# A helical minibinder for the small subunit of isopropylmalate dehydratase

Let's begin with a phenylalanine. It sits on a helix of our target, the small subunit of 3-isopropylmalate dehydratase from a Nitrospinota bacterium, and both helices of a 74-residue minibinder close around it. Nearby lie leucines, isoleucines and a proline-rich loop, with arginines and lysines along the edges.

Here is the target: MAAATKFSGPALKLGDDINTDVIYPGKYILIYEPGEMKKHLFEGLGEAVAGRVRTGNIIAAGENFGCGSSREQAAGAIRAAGVPAVIAKSFARIFFRNSVNHGLLLITCPEAADAIRDGAEVAVNVRGGEITVGGDTFSFPPLPDFLMEIIDAGGLVAHGKKIIAARKAARGGN

And here is the starting binder: GEEEEEAKRRLKEIEERFIELIEIIYEFLEDDDDEEFFEDALQEIFNEIWDKFEDLYEEYREFRREERRRESHR

Predicted complex (target, then binder):
Amino acid sequence: MAAATKFSGPALKLGDDINTDVIYPGKYILIYEPGEMKKHLFEGLGEAVAGRVRTGNIIAAGENFGCGSSREQAAGAIRAAGVPAVIAKSFARIFFRNSVNHGLLLITCPEAADAIRDGAEVAVNVRGGEITVGGDTFSFPPLPDFLMEIIDAGGLVAHGKKIIAARKAARGGN
Amino acid sequence: GEEEEEAKRRLKEIEERFIELIEIIYEFLEDDDDEEFFEDALQEIFNEIWDKFEDLYEEYREFRREERRRESHR
Repeated sequence: MAAATKFSGPALKLGDDINTDVIYPGKYILIYEPGEMKKHLFEGLGEAVAGRVRTGNIIAAGENFGCGSSREQAAGAIRAAGVPAVIAKSFARIFFRNSVNHGLLLITCPEAADAIRDGAEVAVNVRGGEITVGGDTFSFPPLPDFLMEIIDAGGLVAHGKKIIAARKAARGGN
Repeated sequence: GEEEEEAKRRLKEIEERFIELIEIIYEFLEDDDDEEFFEDALQEIFNEIWDKFEDLYEEYREFRREERRRESHR
């Protein structure tokens, strides 16, 4: 399923330095099925947090979201849970790459990250580069086409297959 | 500004190269049973270009922030 470019939902507000172990514990490293991965999302933050995640929830966080190990399942579990985006002040470099691979939208917007309170309704216009919270609008640079095409396709593999399918259609229309 | 447009142009060049390499991999495949090979090759190509892309993307974001600051002073 391709990521939506305009959406809204209640925020789950987290703090700084949310590492991959608290996002997705290493003891589940052999689990790759999305329906199973999402069951362990945020387990390291306890049931009060893990039990709140629902399809459509937007994660808001501070500095260094996704720091720690390079465990791809952290990004995969967030995507599988139906979270349309993570908004944060910054992301770990490896987590950012893994998120693009899995089709998970990450938005770096310190001003919005600071303004979002736990449970607040957040609206995002990805193409317009805007986040709206409590009547205030915050801007972020629109993502380059390269990233958006991968995210819209649902991840790197889906994107590559989409390119190949389009190439086959063009040849067949000869 | 000029720096932002140059960053966008370079990001687009990387994207075009990536697509070109995907098409080359596809032309090399013999049948659909090679999907795992395709996926592995695709990941390798992505990893090869990612560090340069990420550095350019960081530059692009900084230029956009600077442009918005100038606009807010009007």

The phenylalanine is the target's Phe146. Every structure and binding effect you will meet here comes from prediction, and none has been measured. Each design is compared with the reference, meaning the best design so far, and every edit is made on the binder.

## The edge around Lys161 and Arg167

We start with E27D, on the binder's first helix, where Glu27 forms a salt bridge with the target's Arg171. The edit is predicted to be tolerated, with no real change in rank, and the reference stays. Asp27 pairs with both Arg167 and Arg171, so a shorter acid apparently serves about as well.

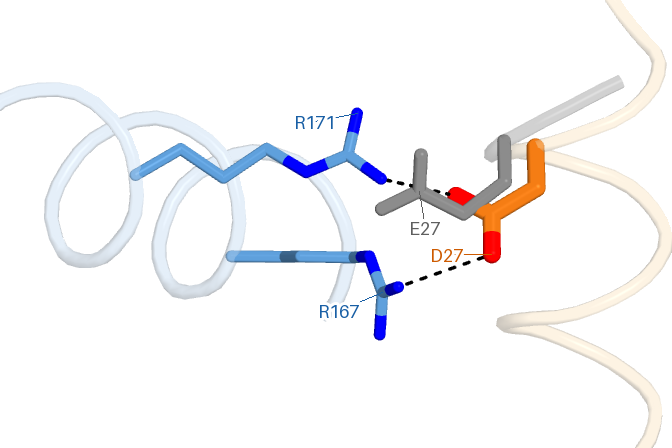
E27D beside the target's Arg167 and Arg171, with the old side chain in gray, the new one in orange and target residues in blue. Here and below, any dashes link polar atoms that lie close in one sampled model; a bond that most other predictions lack is treated as absent in the text.

On the second helix, E35Y replaces a glutamate that pairs with the target's Lys161. The predicted effect is negative. Tyr35 only grazes the target's Lys168, which is probably poor compensation for the lost charge pair.

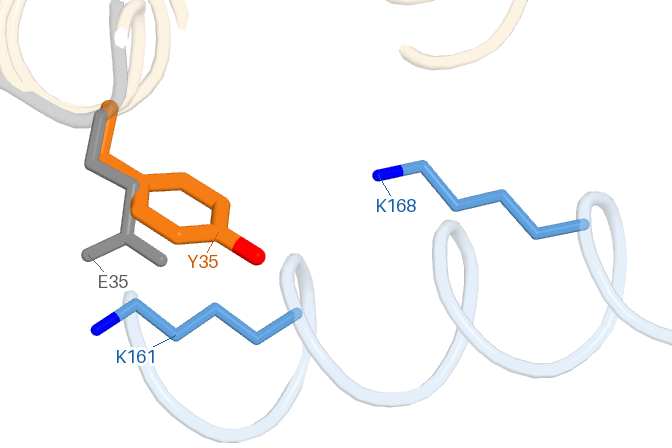
E35Y with the target's Lys161 and Lys168.

Back on the first helix, consider E23Y. Glu23 lies against the target's Arg167 and forms a salt bridge with it. This edit is computed to be favorable, and the design becomes the reference. Tyr23 keeps the contact with Arg167 and also reaches the target's Ile163. The likely benefit is a broad ring covering nonpolar surface, while the binder's Glu27 now supplies a countercharge for Arg167.

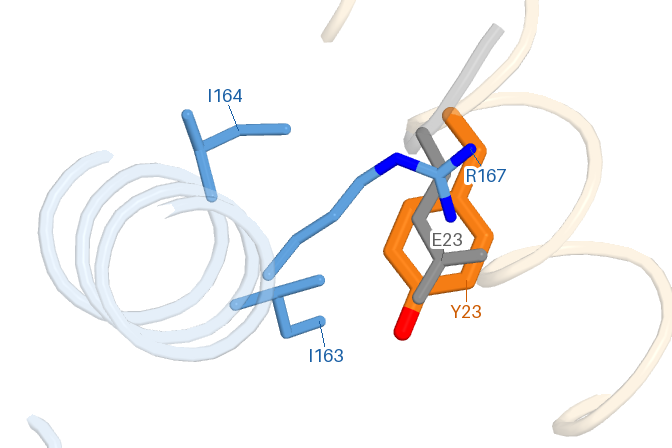
E23Y with the target's Ile163, Ile164 and Arg167.

## The nonpolar center

Our next design combines F46Y and Y60H, both on the second helix. Phe46 nestles among the target's Arg97, Asn101, Phe146 and Leu156, while Tyr60 hydrogen-bonds to the backbone of its Pro142. The pair is predicted to weaken binding greatly. Tyr46 gains a hydrogen bond to the Arg97 backbone but loses Phe146, and His60 makes no lasting contact. Either loss could be responsible, and new contacts elsewhere, including a hydrogen bond from the binder's Gln43 to Asn101, do not rescue the design.

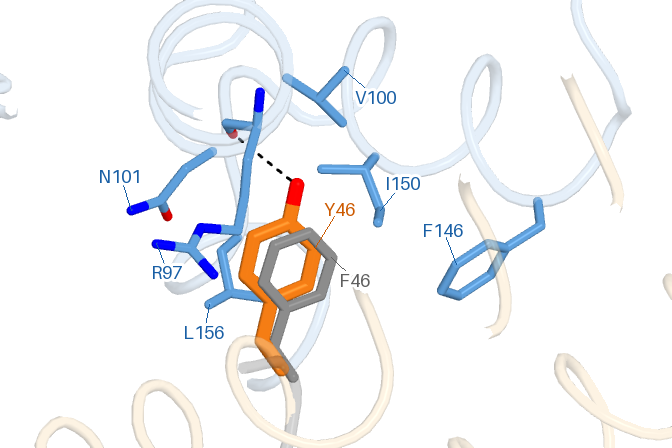
F46Y among the target's Arg97, Val100, Asn101, Phe146, Ile150 and Leu156.

Move one turn along the helix for W50E. Trp50 rests against the target's Phe96, Arg97, Val100 and Leu147. The edit is predicted to be severely damaging, and the binder can no longer be placed with confidence. You might expect an acid to suit Arg97, but the patch is largely nonpolar, and glutamate presumably cannot replace the broad indole ring.

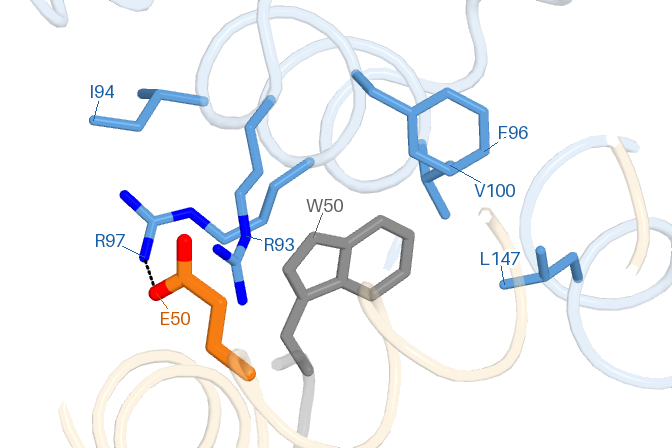
W50E with the target's Arg93, Ile94, Phe96, Arg97, Val100 and Leu147.

Now take W50L together with R65N. Along with that same tryptophan, this replaces the binder's Arg65, which pairs with the target's Glu111. The design ranks far worse, again without a reliable bound arrangement. Leucine may simply be too small for the patch, although the second edit keeps us from being sure.

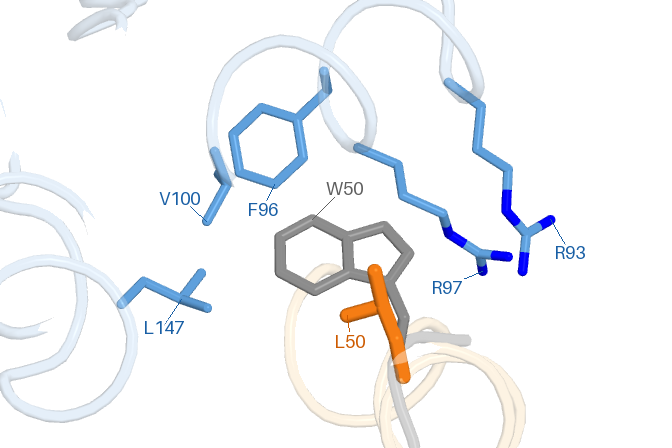
W50L with the target's Arg93, Phe96, Arg97, Val100 and Leu147.

Then we have I22Y with R64V. On the first helix, Ile22 touches the target's Ile163 and Ile164, and on the second, Arg64 leans on its Pro141. The combination is computed to be unfavorable. Val64 still touches Pro141, but Tyr22 trades Ile164 for His159 and Gly160. The binder's Ile19 also loses Ile163, and its Phe46 loses Phe146, while a few contacts form elsewhere. A bulky ring could be shifting the fit, though neither edit is tested alone.

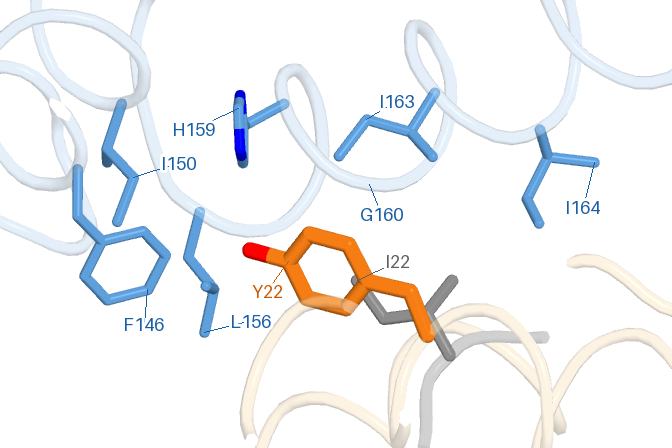
I22Y with the target's Phe146, Ile150, Leu156, His159, Gly160, Ile163 and Ile164.

## The flanks of the site

With E35F we return to the glutamate that pairs with the target's Lys161. The predicted effect is strongly negative, and no dependable model of the complex emerges. Both aromatic replacements remove the charge here, which suggests that this position wants an acid.

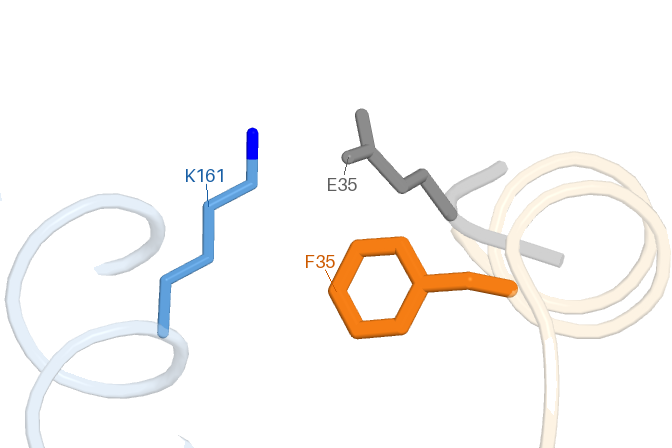
E35F beside the target's Lys161, with the variant laid onto the earlier design's pose.

The next design pairs E54R with Y60H. Glu54, on the second helix, contacts the target's Arg93 and forms a salt bridge with it, and Tyr60 has its hydrogen bond to Pro142. Together the edits are predicted to be very damaging. Arg54 puts positive charge beside Arg93, His60 again lacks a stable partner, and the binder's Tyr57 loses the target's Leu147. Repulsion is a plausible cause, but Y60H now appears in two poor designs and could contribute to both.

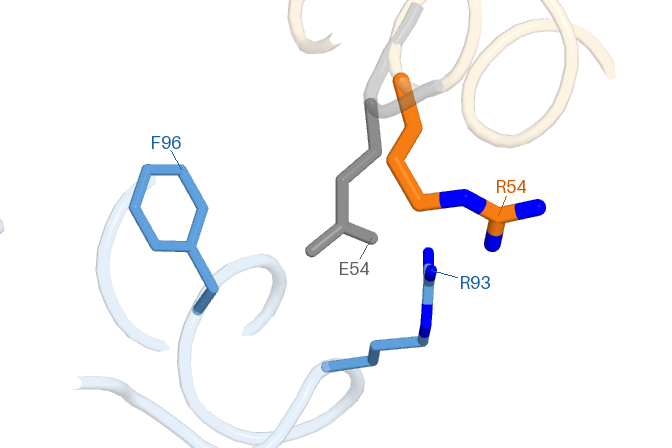
E54R with the target's Arg93 and Phe96.

I19L swaps one isomer for another on the first helix, where Ile19 touches the target's Ile163. The design ranks worse. Leu19 touches the same residue, so the contacts offer no explanation.

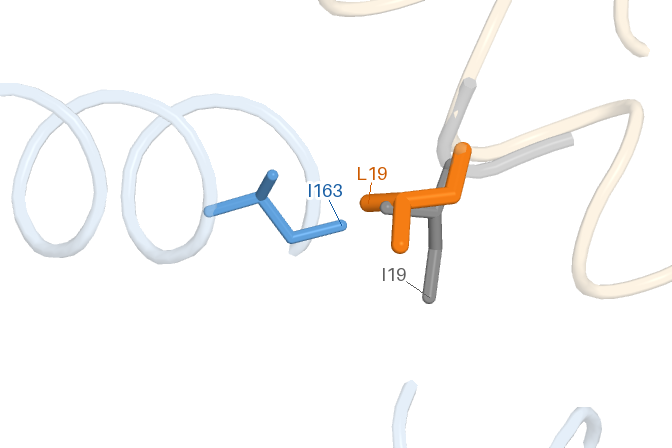
I19L next to the target's Ile163.

R65E reverses the charge of the arginine that pairs with the target's Glu111. The predicted effect is about neutral, and we keep the reference. Glu65 has no persistent partner, and the binder's Arg68 no longer rests against the target's Ser139. This outlying salt bridge seems dispensable, which points toward W50L as the likelier problem in the earlier design with R65N.

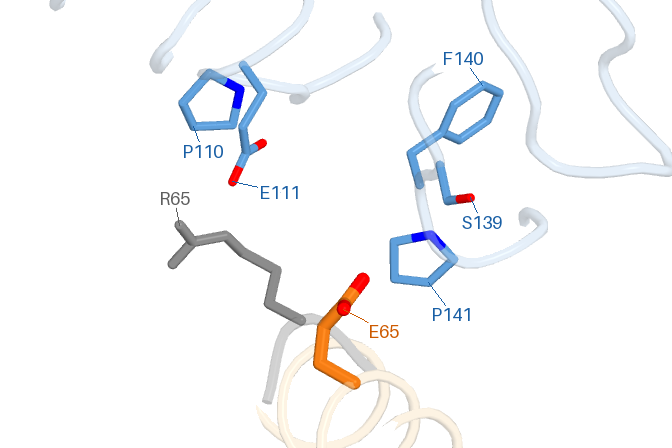
R65E with the target's Pro110, Glu111, Ser139, Phe140 and Pro141.

## The aromatics facing Gly160 and Leu156

F38G removes a ring from the second helix that lies over the target's Gly160 and Ile164. The edit is computed to be highly unfavorable, leaving the binder's placement uncertain. A glycine on the target leaves room for a large side chain, and Phe38 probably fills it. Putting glycine in the binder may also loosen its helix.

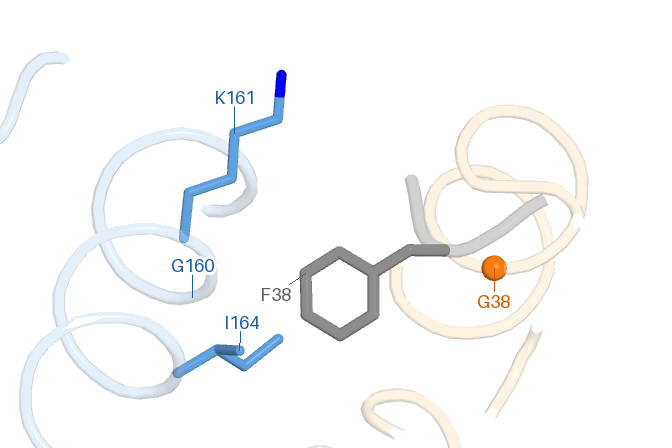
F38G with the target's Gly160, Lys161 and Ile164.

Now consider E27Q with F46W. In the reference, Glu27 pairs with the target's Arg167 and Arg171, and Phe46 sits among its Arg97, Asn101, Phe146 and Leu156. This design ranks much worse. Gln27 holds no regular contact. Trp46 hydrogen-bonds to Asn101 and touches Phe146, Ile150 and Leu156, but it gives up Arg97, and neighboring Trp50 loses the target's Leu147. Crowding, lost charge pairs or both could account for the result.

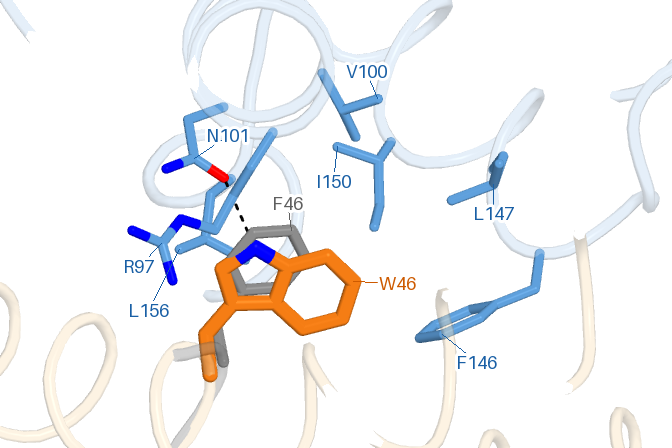
F46W among the target's Arg97, Val100, Asn101, Phe146, Leu147, Ile150 and Leu156.

## Arg93, Ile163 and the proline-rich loop

E54Q neutralizes the glutamate that lies against the target's Arg93 and pairs with its charge. The edit is predicted to strengthen binding, and we carry it forward. Gln54 still rests on Arg93, without the salt bridge. Elsewhere, the binder's Leu42 gains the target's Val157 and Gly160, and its Ile49 gains Phe146. Perhaps the neighboring Asp55 provides enough countercharge, and a neutral amide lets the helix settle more snugly.

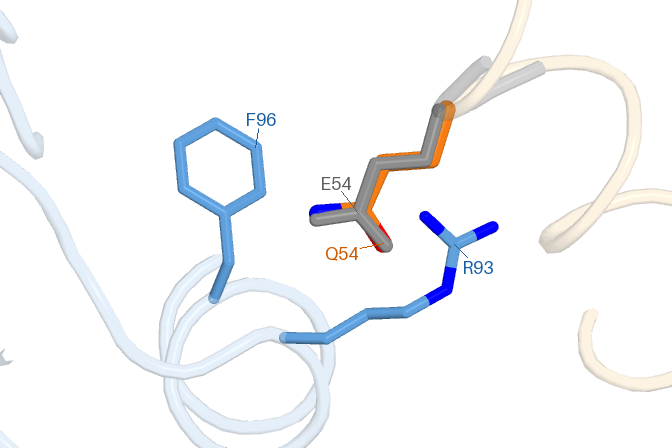
E54Q with the target's Arg93 and Phe96.

Take I22V together with R68M. Ile22 touches the target's Ile163 and Ile164, while Arg68, near the end of the second helix, hydrogen-bonds to its Ser139. The pair is predicted to be advantageous and gives us a new reference. Val22 keeps both isoleucine contacts, and Met68 lies along Ser139, Phe140 and Pro141. The binder's Phe18 also reaches Ile163, Tyr60 hydrogen-bonds to the Pro142 backbone again, and Arg65 shifts from Pro110 to Pro141. A smaller side chain may ease the fit at one end while methionine covers nonpolar surface at the other, but we cannot divide the credit.

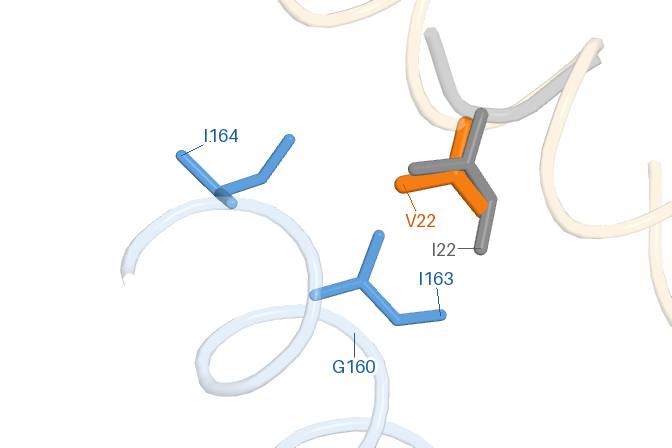
I22V with the target's Gly160, Ile163 and Ile164.

## The whole interface

That design is the best overall. It carries I22V, E23Y, E54Q and R68M, ranks far better than the start, and has a confidently predicted interface.

Its sequence is: GEEEEEAKRRLKEIEERFIELVYIIYEFLEDDDDEEFFEDALQEIFNEIWDKFQDLYEEYREFRREEMRRESHR

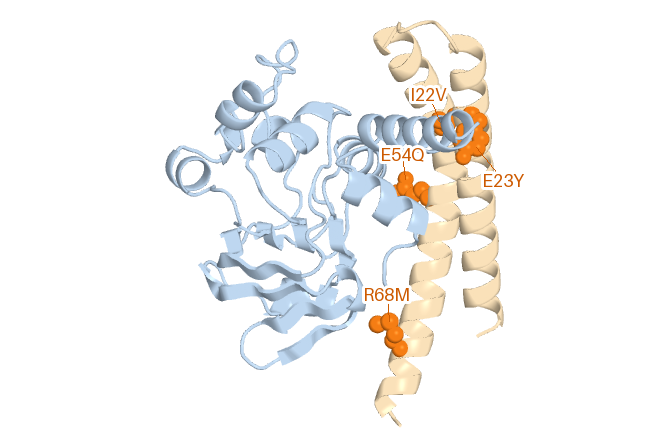
The final complex, with the target in pale blue, the binder in pale orange and side chains that differ from the start as orange spheres.

So what does this target want? The predictions favor large aromatics on the binder's second helix: Trp50 against the target's Phe96, Arg97 and Leu147, and Phe38 over its Gly160 and Ile164. They also favor keeping Phe46 beside Phe146 and Tyr60 beside Pro142, although those positions change only in paired edits. Along the target's Ile163, the preferred set is Ile19, a compact branched residue at 22, and Tyr23 reaching across to Arg167.

At the edges, the predictions favor Glu35 for the target's Lys161, accept either acid at 27, and prefer neutral Gln54 against Arg93. Met68 suits the surface around Pro141, with its benefit unseparated from that of Val22, while the charge at 65 seems to matter little. They argue against stripping the rings from 38 or 50, putting an aromatic at 35 or using leucine at 19. More tentatively, they suggest avoiding extra bulk at 22 or 46, histidine at 60 and positive charge at 54.